The target was a bacterial type II toxin-antitoxin system ParE-like toxin domain-containing protein.

Target sequence: MTRIAEVIQAPVFEKQKKKLHKQDIKNLDTAVRTIINNPVAGDMKKGDLQGIRVYKYKSNDRQILLAYKVSDSTLFLYAFGSHENFYRDLKKYLQK

Starting minibinder sequence: PSAAELEREMNILFRRYARAERAMDRVQAKIDASKSDAERARLQDRFDRLEQRAFRVGDRIDAVFDELQSQ

All structures and changes in binding described here were computed predictions, and none was measured in the laboratory.

The first variant carried Phe55Arg, which exchanged an aromatic ring on the binder's second helix for a long, positively charged side chain. The starting design had no reliable placement on the target, so Phe55 had no assignable partners. Predicted affinity fell. The variant could not be placed reliably either, leaving no contacts to explain the result.

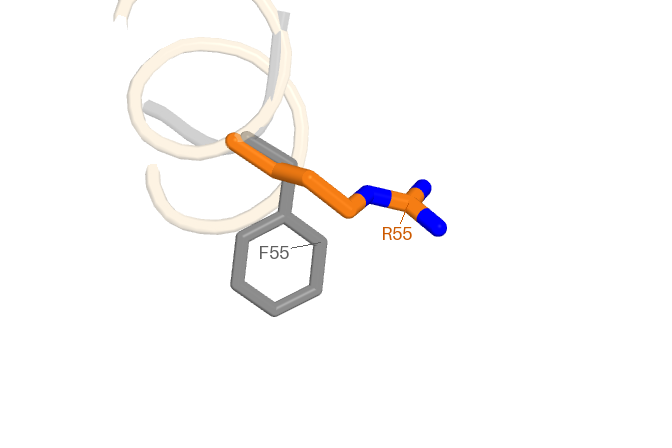
Phe55Arg, with the old binder laid onto the new pose, the old side chain gray and the new one orange; target residues, blue in close-ups, are too distant to be drawn here. Here and below, any dashes link polar atoms that lie close in one sampled model; the discussion ignores those that don't recur across predictions.

Glu21Asp shortened an acidic side chain on the binder's first helix, again with no known partners. The modelled interface deteriorated relative to the starting design. The charge was preserved, so reach or aspartate's lower helix propensity may have mattered, but the binding arrangement remained uncertain.

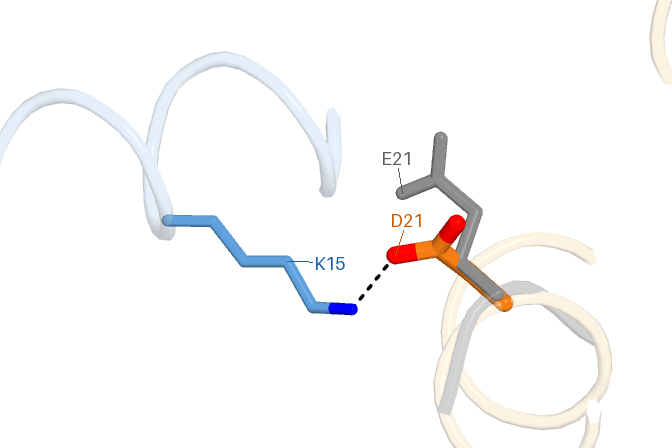
Glu21Asp and target Lys15, with the old binder laid onto the new pose.

Asp59Glu made the opposite exchange on the second helix, lengthening an acid whose contacts were also unknown. Predicted affinity fell, with no trustworthy pose to suggest why, and the starting design remained the parent sequence.

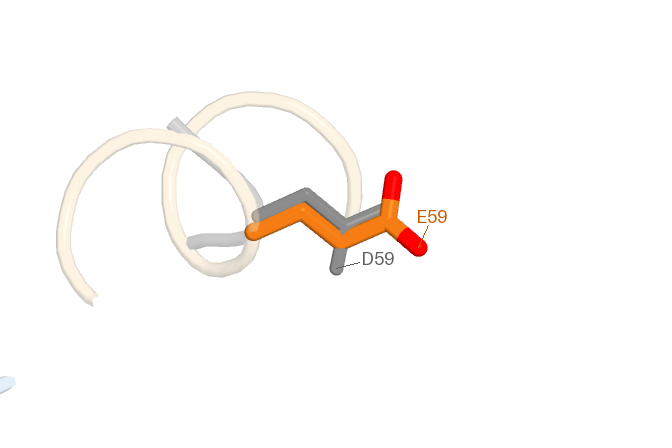
Asp59Glu, with the old binder laid onto the new pose and no target residue near enough to draw.

Glu51Phe put a hydrophobic ring in place of another second-helix acid with no established partners. The modelled interface deteriorated, and the mutation was dropped. The binder still lacked a settled position, so the loss could not be traced to any contact.

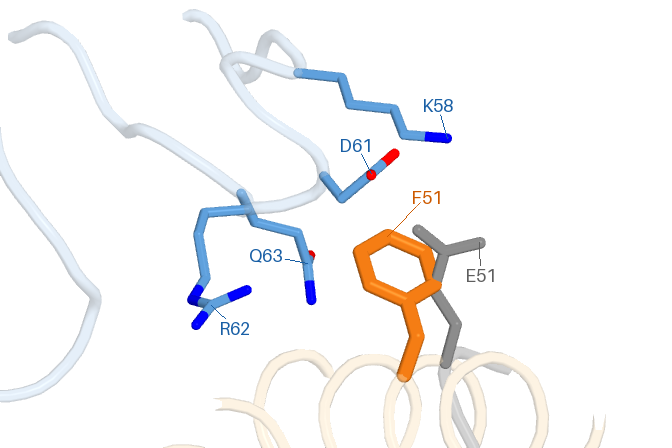
Glu51Phe with target Lys58, Asp61, Arg62 and Gln63.

Tyr17Asn replaced a large aromatic residue on the first helix, its contacts likewise undefined, with a small amide. Predicted affinity rose, and this variant became the parent sequence. The binder now had a pose whose contacts could be read, although Asn17 itself made no consistent contact with the target. The benefit may have come from removing a ring that fitted poorly among its neighbours in this sequence.

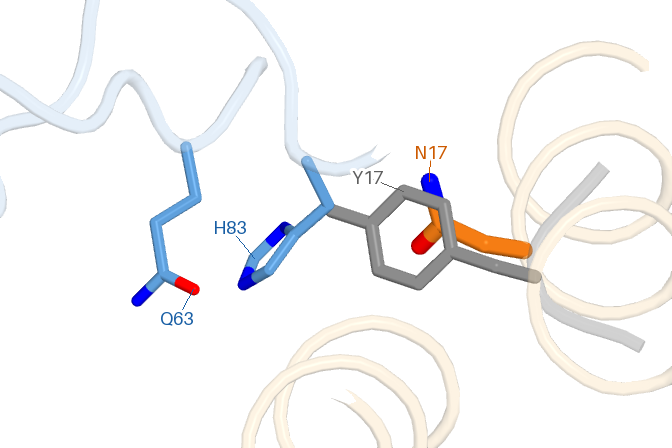
Tyr17Asn with target Gln63 and His83.

Asp25Lys/Gln28Glu/Phe55Gln/Asp62Leu altered both helices. In the parent sequence, Asp25 formed a salt bridge with target Arg62, Gln28 had no regular partner, and Phe55 lay against target Gln63. Binder Asp62 paired with target Lys56 and hydrogen bonded to target His83 and Tyr87. The modelled interface deteriorated sharply, and the binder could no longer be placed with confidence. Leucine cannot reproduce the polar bonds of an aspartate, which made that mutation a plausible cause, but the charge reversal and the lost ring could also have contributed.

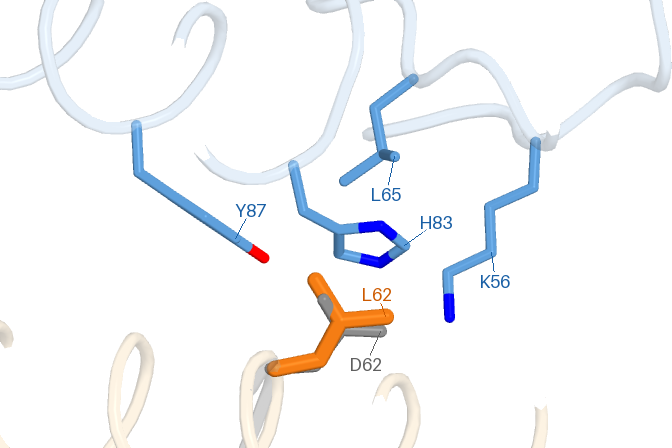
Asp62Leu with target Lys56, Leu65, His83 and Tyr87, with the variant laid onto the earlier design's pose.

Asp25Ala removed only the binder carboxylate that paired with target Arg62. Predicted affinity fell. Ala25 found no lasting partner, and elsewhere binder Asp62 lost its hydrogen bond to target His83, while a close approach of like charges between binder Glu51 and target Asp61 also disappeared. These distant changes suggested a shift in how the binder sat, so the cost could not be assigned to the missing salt bridge alone.

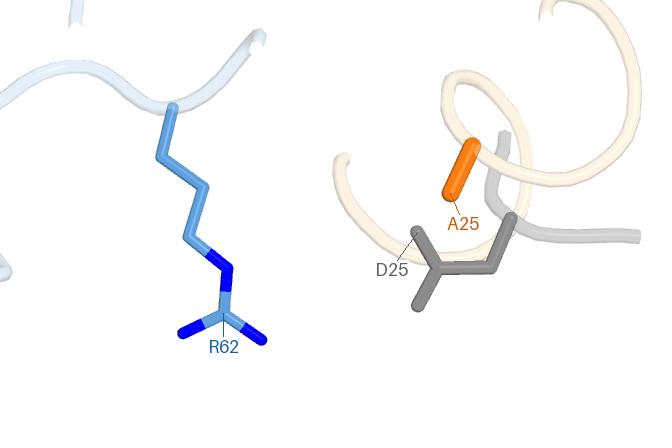
Asp25Ala with target Arg62.

Asp25Pro took the same partner away from target Arg62, this time introducing a residue that usually strains helices. Predicted affinity was about unchanged, and the parent sequence was retained. Pro25 made no persistent target contact, and binder Glu21 also lost its salt bridge to target Arg62. Charge pairing with that arginine therefore appeared dispensable in this setting. The contacts did not explain why proline was tolerated better than alanine.

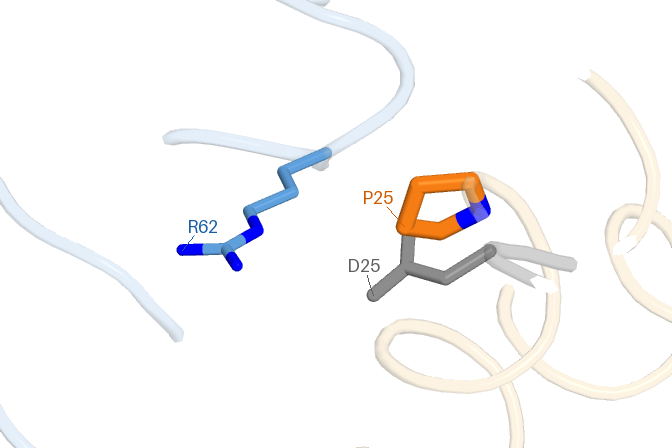
Asp25Pro with target Arg62.

Phe47His changed a second-helix residue whose ring rested against target Asp61. The modelled interface improved greatly, and the mutation joined Tyr17Asn in the parent sequence. His47 kept the packing and added a hydrogen bond to target Asp61, while binder Glu51 now packed against that aspartate without bringing their charges close together. Histidine probably suited the site because it offers a flat ring together with a hydrogen-bond donor, whereas phenylalanine gives a carboxylate only a nonpolar surface.

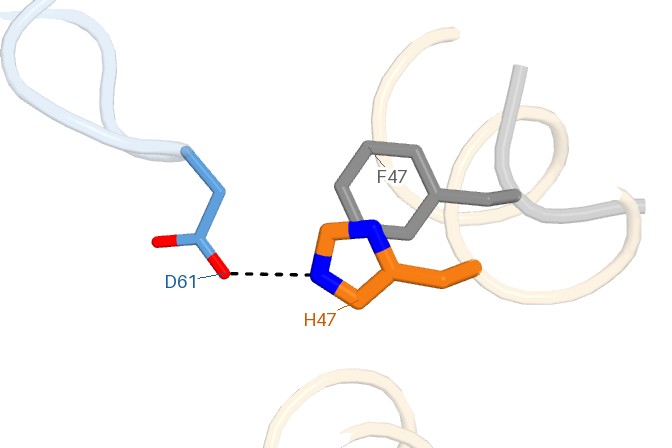
Phe47His with target Asp61.

The next variant was Met10Glu/Phe14Gln/Asp25Trp/Gly58Thr. On the binder, Met10 had no consistent target contact, Phe14 packed against target Glu84, and Asp25 paired with target Arg62 while lying near the like charge of target Asp61. The backbone of binder Gly58 hydrogen bonded to target His83. Predicted affinity fell steeply, and no dependable pose remained. A branched threonine might have obstructed the close approach that glycine allowed, although its effect could not be separated from those of the other mutations.

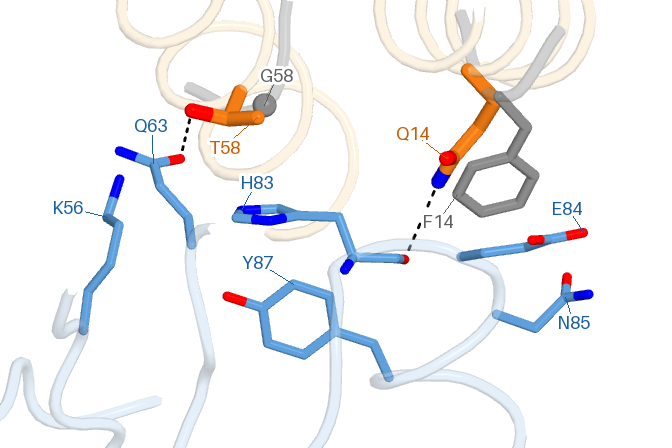
Phe14Gln and Gly58Thr with target Lys56, Gln63, His83, Glu84, Asn85 and Tyr87.

Glu7Asp/Phe14Ile/Glu51Asp/Phe65Leu made each side chain smaller while keeping it acidic or hydrophobic. Binder Glu7 had paired with target Lys91, Phe14 had touched target Glu84, and Glu51 had paired with target Lys58 and packed against target Asp61. Binder Phe65 had nestled among target Leu49, Tyr87 and Lys91. The modelled interface deteriorated markedly.

Asp7 now hydrogen bonded to target Tyr87, Ile14 touched target Glu84 and Tyr87, and Asp51 retained its salt bridge, but Leu65 reached only target Tyr87. Binder Met24 and Ile61 lost their packing against target Asp61 and Tyr87, respectively, although binder Ala54 gained a backbone hydrogen bond to target Gln63. Together, these apparently conservative mutations may have loosened the fit.

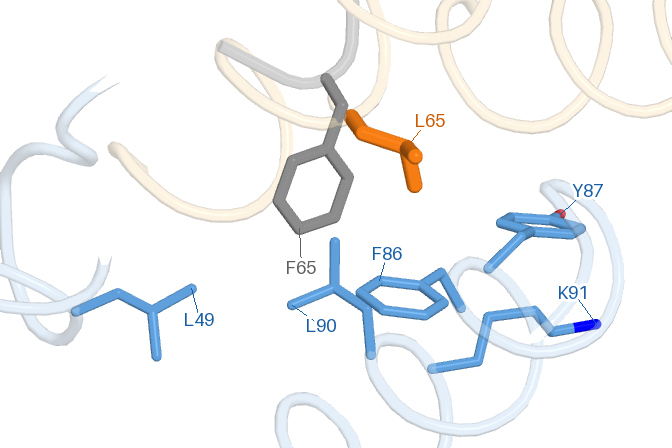
Phe65Leu with target Leu49, Phe86, Tyr87, Leu90 and Lys91.

Glu51Gln neutralised the binder side chain that paired with target Lys58 and lay against target Asp61. Predicted affinity held roughly steady, and the mutation was not adopted. Gln51 gave up those contacts for a hydrogen bond to the backbone of target Asp61. The new bond, along with the removal of negative charge beside an aspartate, may have offset the lost salt bridge.

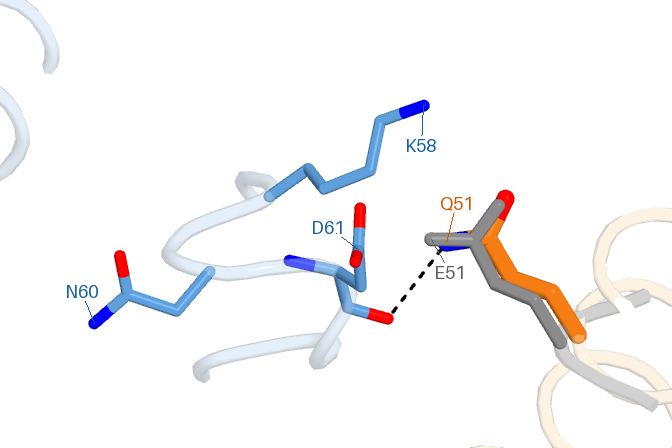
Glu51Gln with target Lys58, Asn60 and Asp61.

Phe55Asn substituted a small polar group for the binder ring that packed against target Lys58 and Gln63. There was a large fall in predicted affinity, and the binder's placement became uncertain. Lysine and glutamine have polar tips, but their methylene groups provide a surface for a ring to cover. Asparagine was probably too short and polar for that role, and it is also less favourable in a helix.

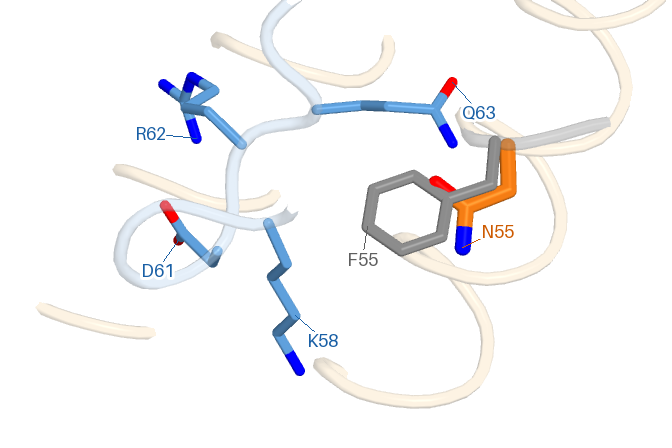
Phe55Asn with target Lys58, Asp61, Arg62 and Gln63, with the variant laid onto the earlier design's pose.

Asn17Phe returned an aromatic ring to a binder position where asparagine had no regular target partner. The modelled interface deteriorated severely, leaving no reliable pose. As with the original tyrosine, a bulky ring here seemed hard to accommodate among the surrounding binder residues as they then stood.

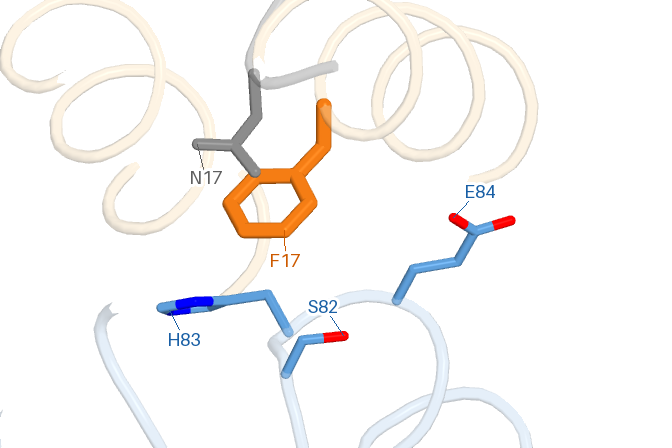
Asn17Phe with target Ser82, His83 and Glu84.

Phe14Leu/Glu21Asp/Phe55Met/Phe65Ala replaced three binder rings and shortened an acid. Phe14 had rested on target Glu84, and Glu21 had both packed and formed a salt bridge with target Arg62. Phe55 had covered target Lys58 and Gln63, while Phe65 had met target Leu49, Tyr87 and Lys91. Predicted affinity fell far below that of the parent sequence, and new contacts could not be assigned. Loss of aromatic packing at several sites was a likely reason, though no single mutation could be blamed.

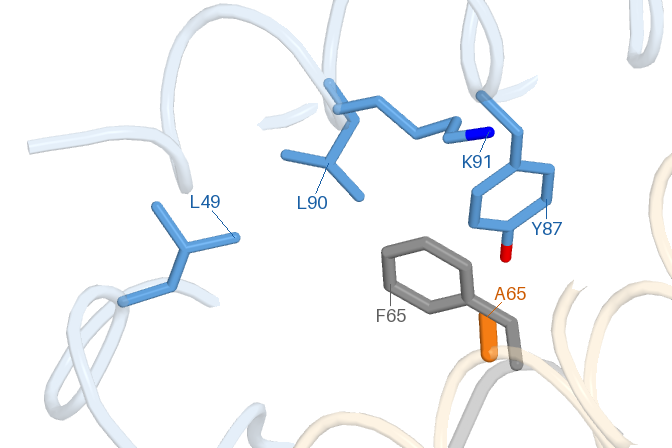
Phe65Ala with target Leu49, Tyr87, Leu90 and Lys91.

Glu21Tyr placed an aromatic side chain where the binder's glutamate had packed and paired with target Arg62. The modelled interface was about as good as before, and the parent sequence stayed in place. Tyr21 still lay against the arginine and hydrogen bonded to the backbone of target Gln63. Meanwhile, binder Glu51 exchanged its packing against target Asp61 for a close approach of their negative charges. Gains and losses appeared to cancel.

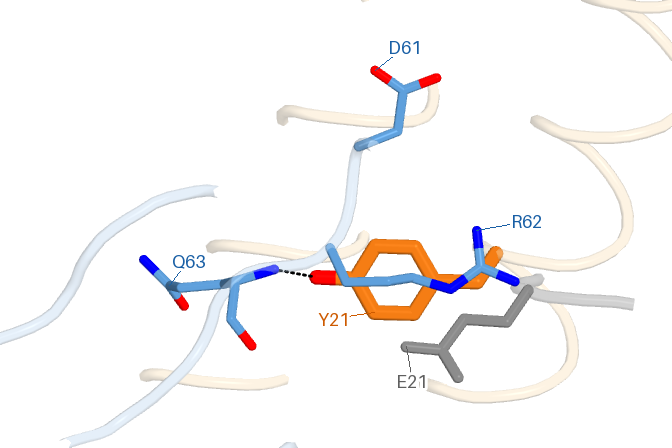
Glu21Tyr with target Asp61, Arg62 and Gln63.

Phe14Asp/Asn17Phe/Glu51Gln/Gln69Met changed two positions on each binder helix. Beforehand, Phe14 packed against target Glu84, Asn17 had no consistent partner, and Glu51 engaged target Lys58 and Asp61. Binder Gln69 only grazed target Lys46, Gly47, Leu49 and Leu94. Predicted affinity rose, and all four mutations entered the parent sequence.

Asp14 made only glancing contact with target His83, Asn85 and Arg88, while Phe17 packed along target Ser82, His83 and Glu84. Gln51 again bonded to the backbone of target Asp61, and Met69 settled against the target loop of Lys46, Gly47 and Asp48. Binder Glu21 gained a hydrogen bond to target Ser82, but approached the like charge of target Glu84 and stopped packing against target Arg62, which now lay near binder Arg22. The salt bridge from binder Glu7 to target Lys91 was lost, as was the packing of binder Met24 against target Asp61.

Asn17Phe had been very damaging alone, so its effect depended on the accompanying mutations. Binder positions 14 and 17 lie about one helical turn apart, and removing one ring may have made room for the other. The flexible, nonpolar Met69 may also have helped, but neither explanation was tested in isolation.

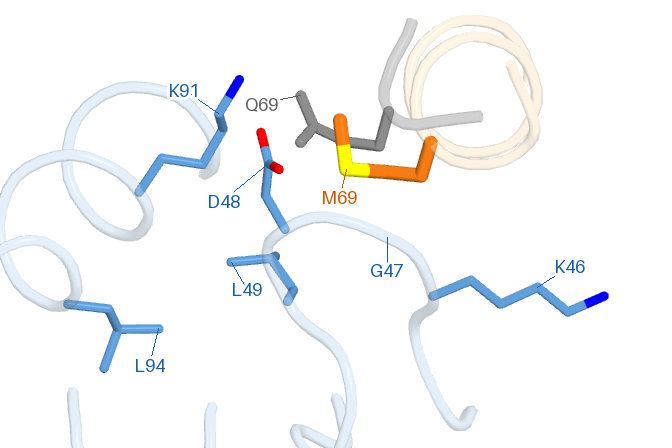
Gln69Met with target Lys46, Gly47, Asp48, Leu49, Lys91 and Leu94.

Asp25Lys reversed the charge of a binder residue that still formed a salt bridge with target Arg62. The modelled interface deteriorated. Lys25 had no stable partner, and binder Met24 no longer packed against target Arg62. Binder Arg22 was relieved of its closeness to that arginine but lost its salt bridge to target Glu84, while binder Gln51 gained packing against target Asp61. Since proline had earlier been tolerated here, repulsion and the disturbance of neighbouring contacts were a likelier explanation than loss of the acid alone.

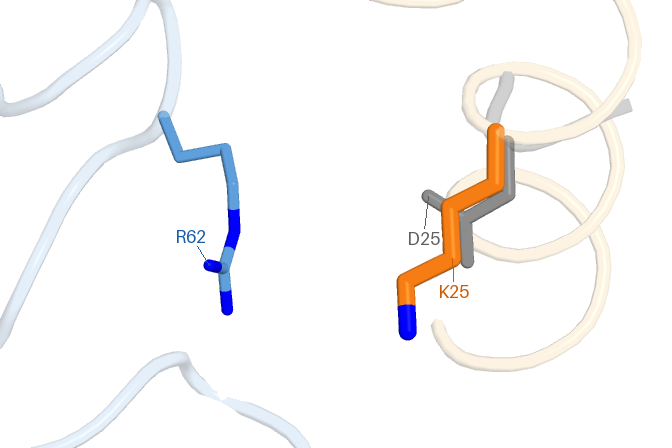
Asp25Lys with target Arg62.

Gly58Ser added a small side chain where the binder's backbone hydrogen bonded to target His83. Predicted affinity fell, and the mutation was discarded. Ser58 packed against the histidine in place of that bond. Binder Glu21 also lost its hydrogen bond to target Ser82, and binder Phe55 came away from target Lys58 and Gln63. Even serine probably took up enough room to push the helix out of its close fit.

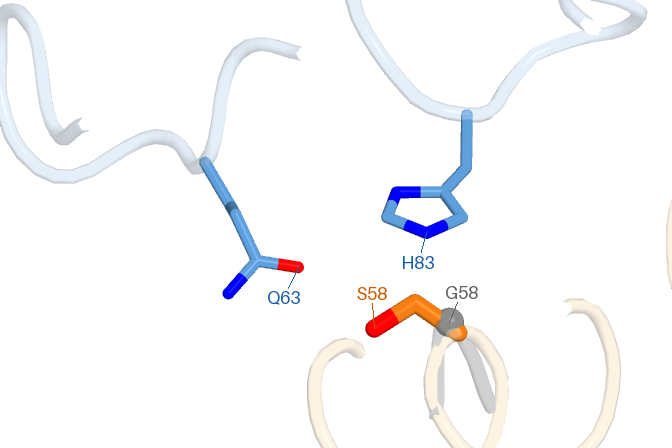
Gly58Ser with target Gln63 and His83.

The best design overall carried Phe14Asp/Tyr17Phe/Phe47His/Glu51Gln/Gln69Met relative to the start. Its predicted affinity was far higher than that of the starting design, and its interface was modelled with confidence.

Final binder sequence: PSAAELEREMNILDRRFARAERAMDRVQAKIDASKSDAERARLQDRHDRLQQRAFRVGDRIDAVFDELMSQ

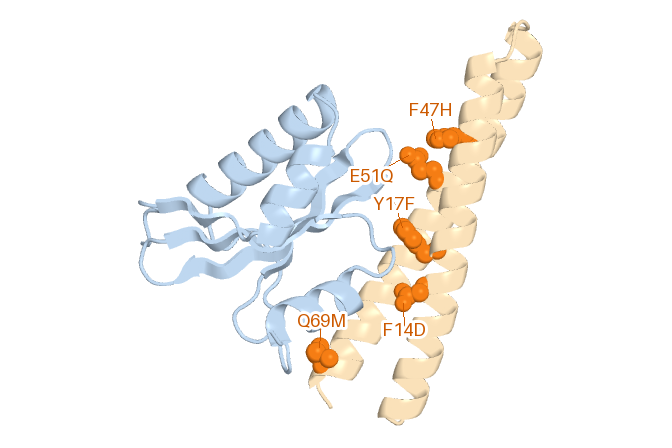
The whole final complex, with the target pale blue, the binder pale orange and the side chains that differ from the start shown as orange spheres.

The predictions favoured a binder whose second helix carried much of the interface. The clearest evidence supported histidine at position 47 beside target Asp61, phenylalanine at 55 across target Lys58 and Gln63, and glycine at 58 against target His83. Position 51 accepted glutamate or glutamine. Further along, binder Asp59 and Asp62 paired with target Lys56, with Asp62 also bonding to target His83 and Tyr87, and binder Asp66 paired with target Lys45. Nonpolar packing came from binder Ile61 against target His83 and Tyr87, Phe65 against target Leu49, Tyr87 and Lys91, and Met69 against the target loop around Gly47. Support for these acidic and nonpolar residues came mostly from modelled contacts and combined mutations.

On the binder's first helix, the predictions favoured a ring at position 17 against target Ser82, His83 and Glu84 only in a combination that also removed the ring at 14. Binder Ala18 and Arg22 met target Glu84, while binder Met24 and Asp25 met target Arg62, and position 21 had tolerated tyrosine as well as glutamate. The binder changes to avoid, according to the predictions, were alanine or lysine at 25, asparagine or arginine at 55, added bulk at 58, and the shrinking of several packing residues at once. Aspartate at 21, phenylalanine at 51 and glutamate at 59 were also disfavoured, although each was tested alone only before the binder had a reliable pose.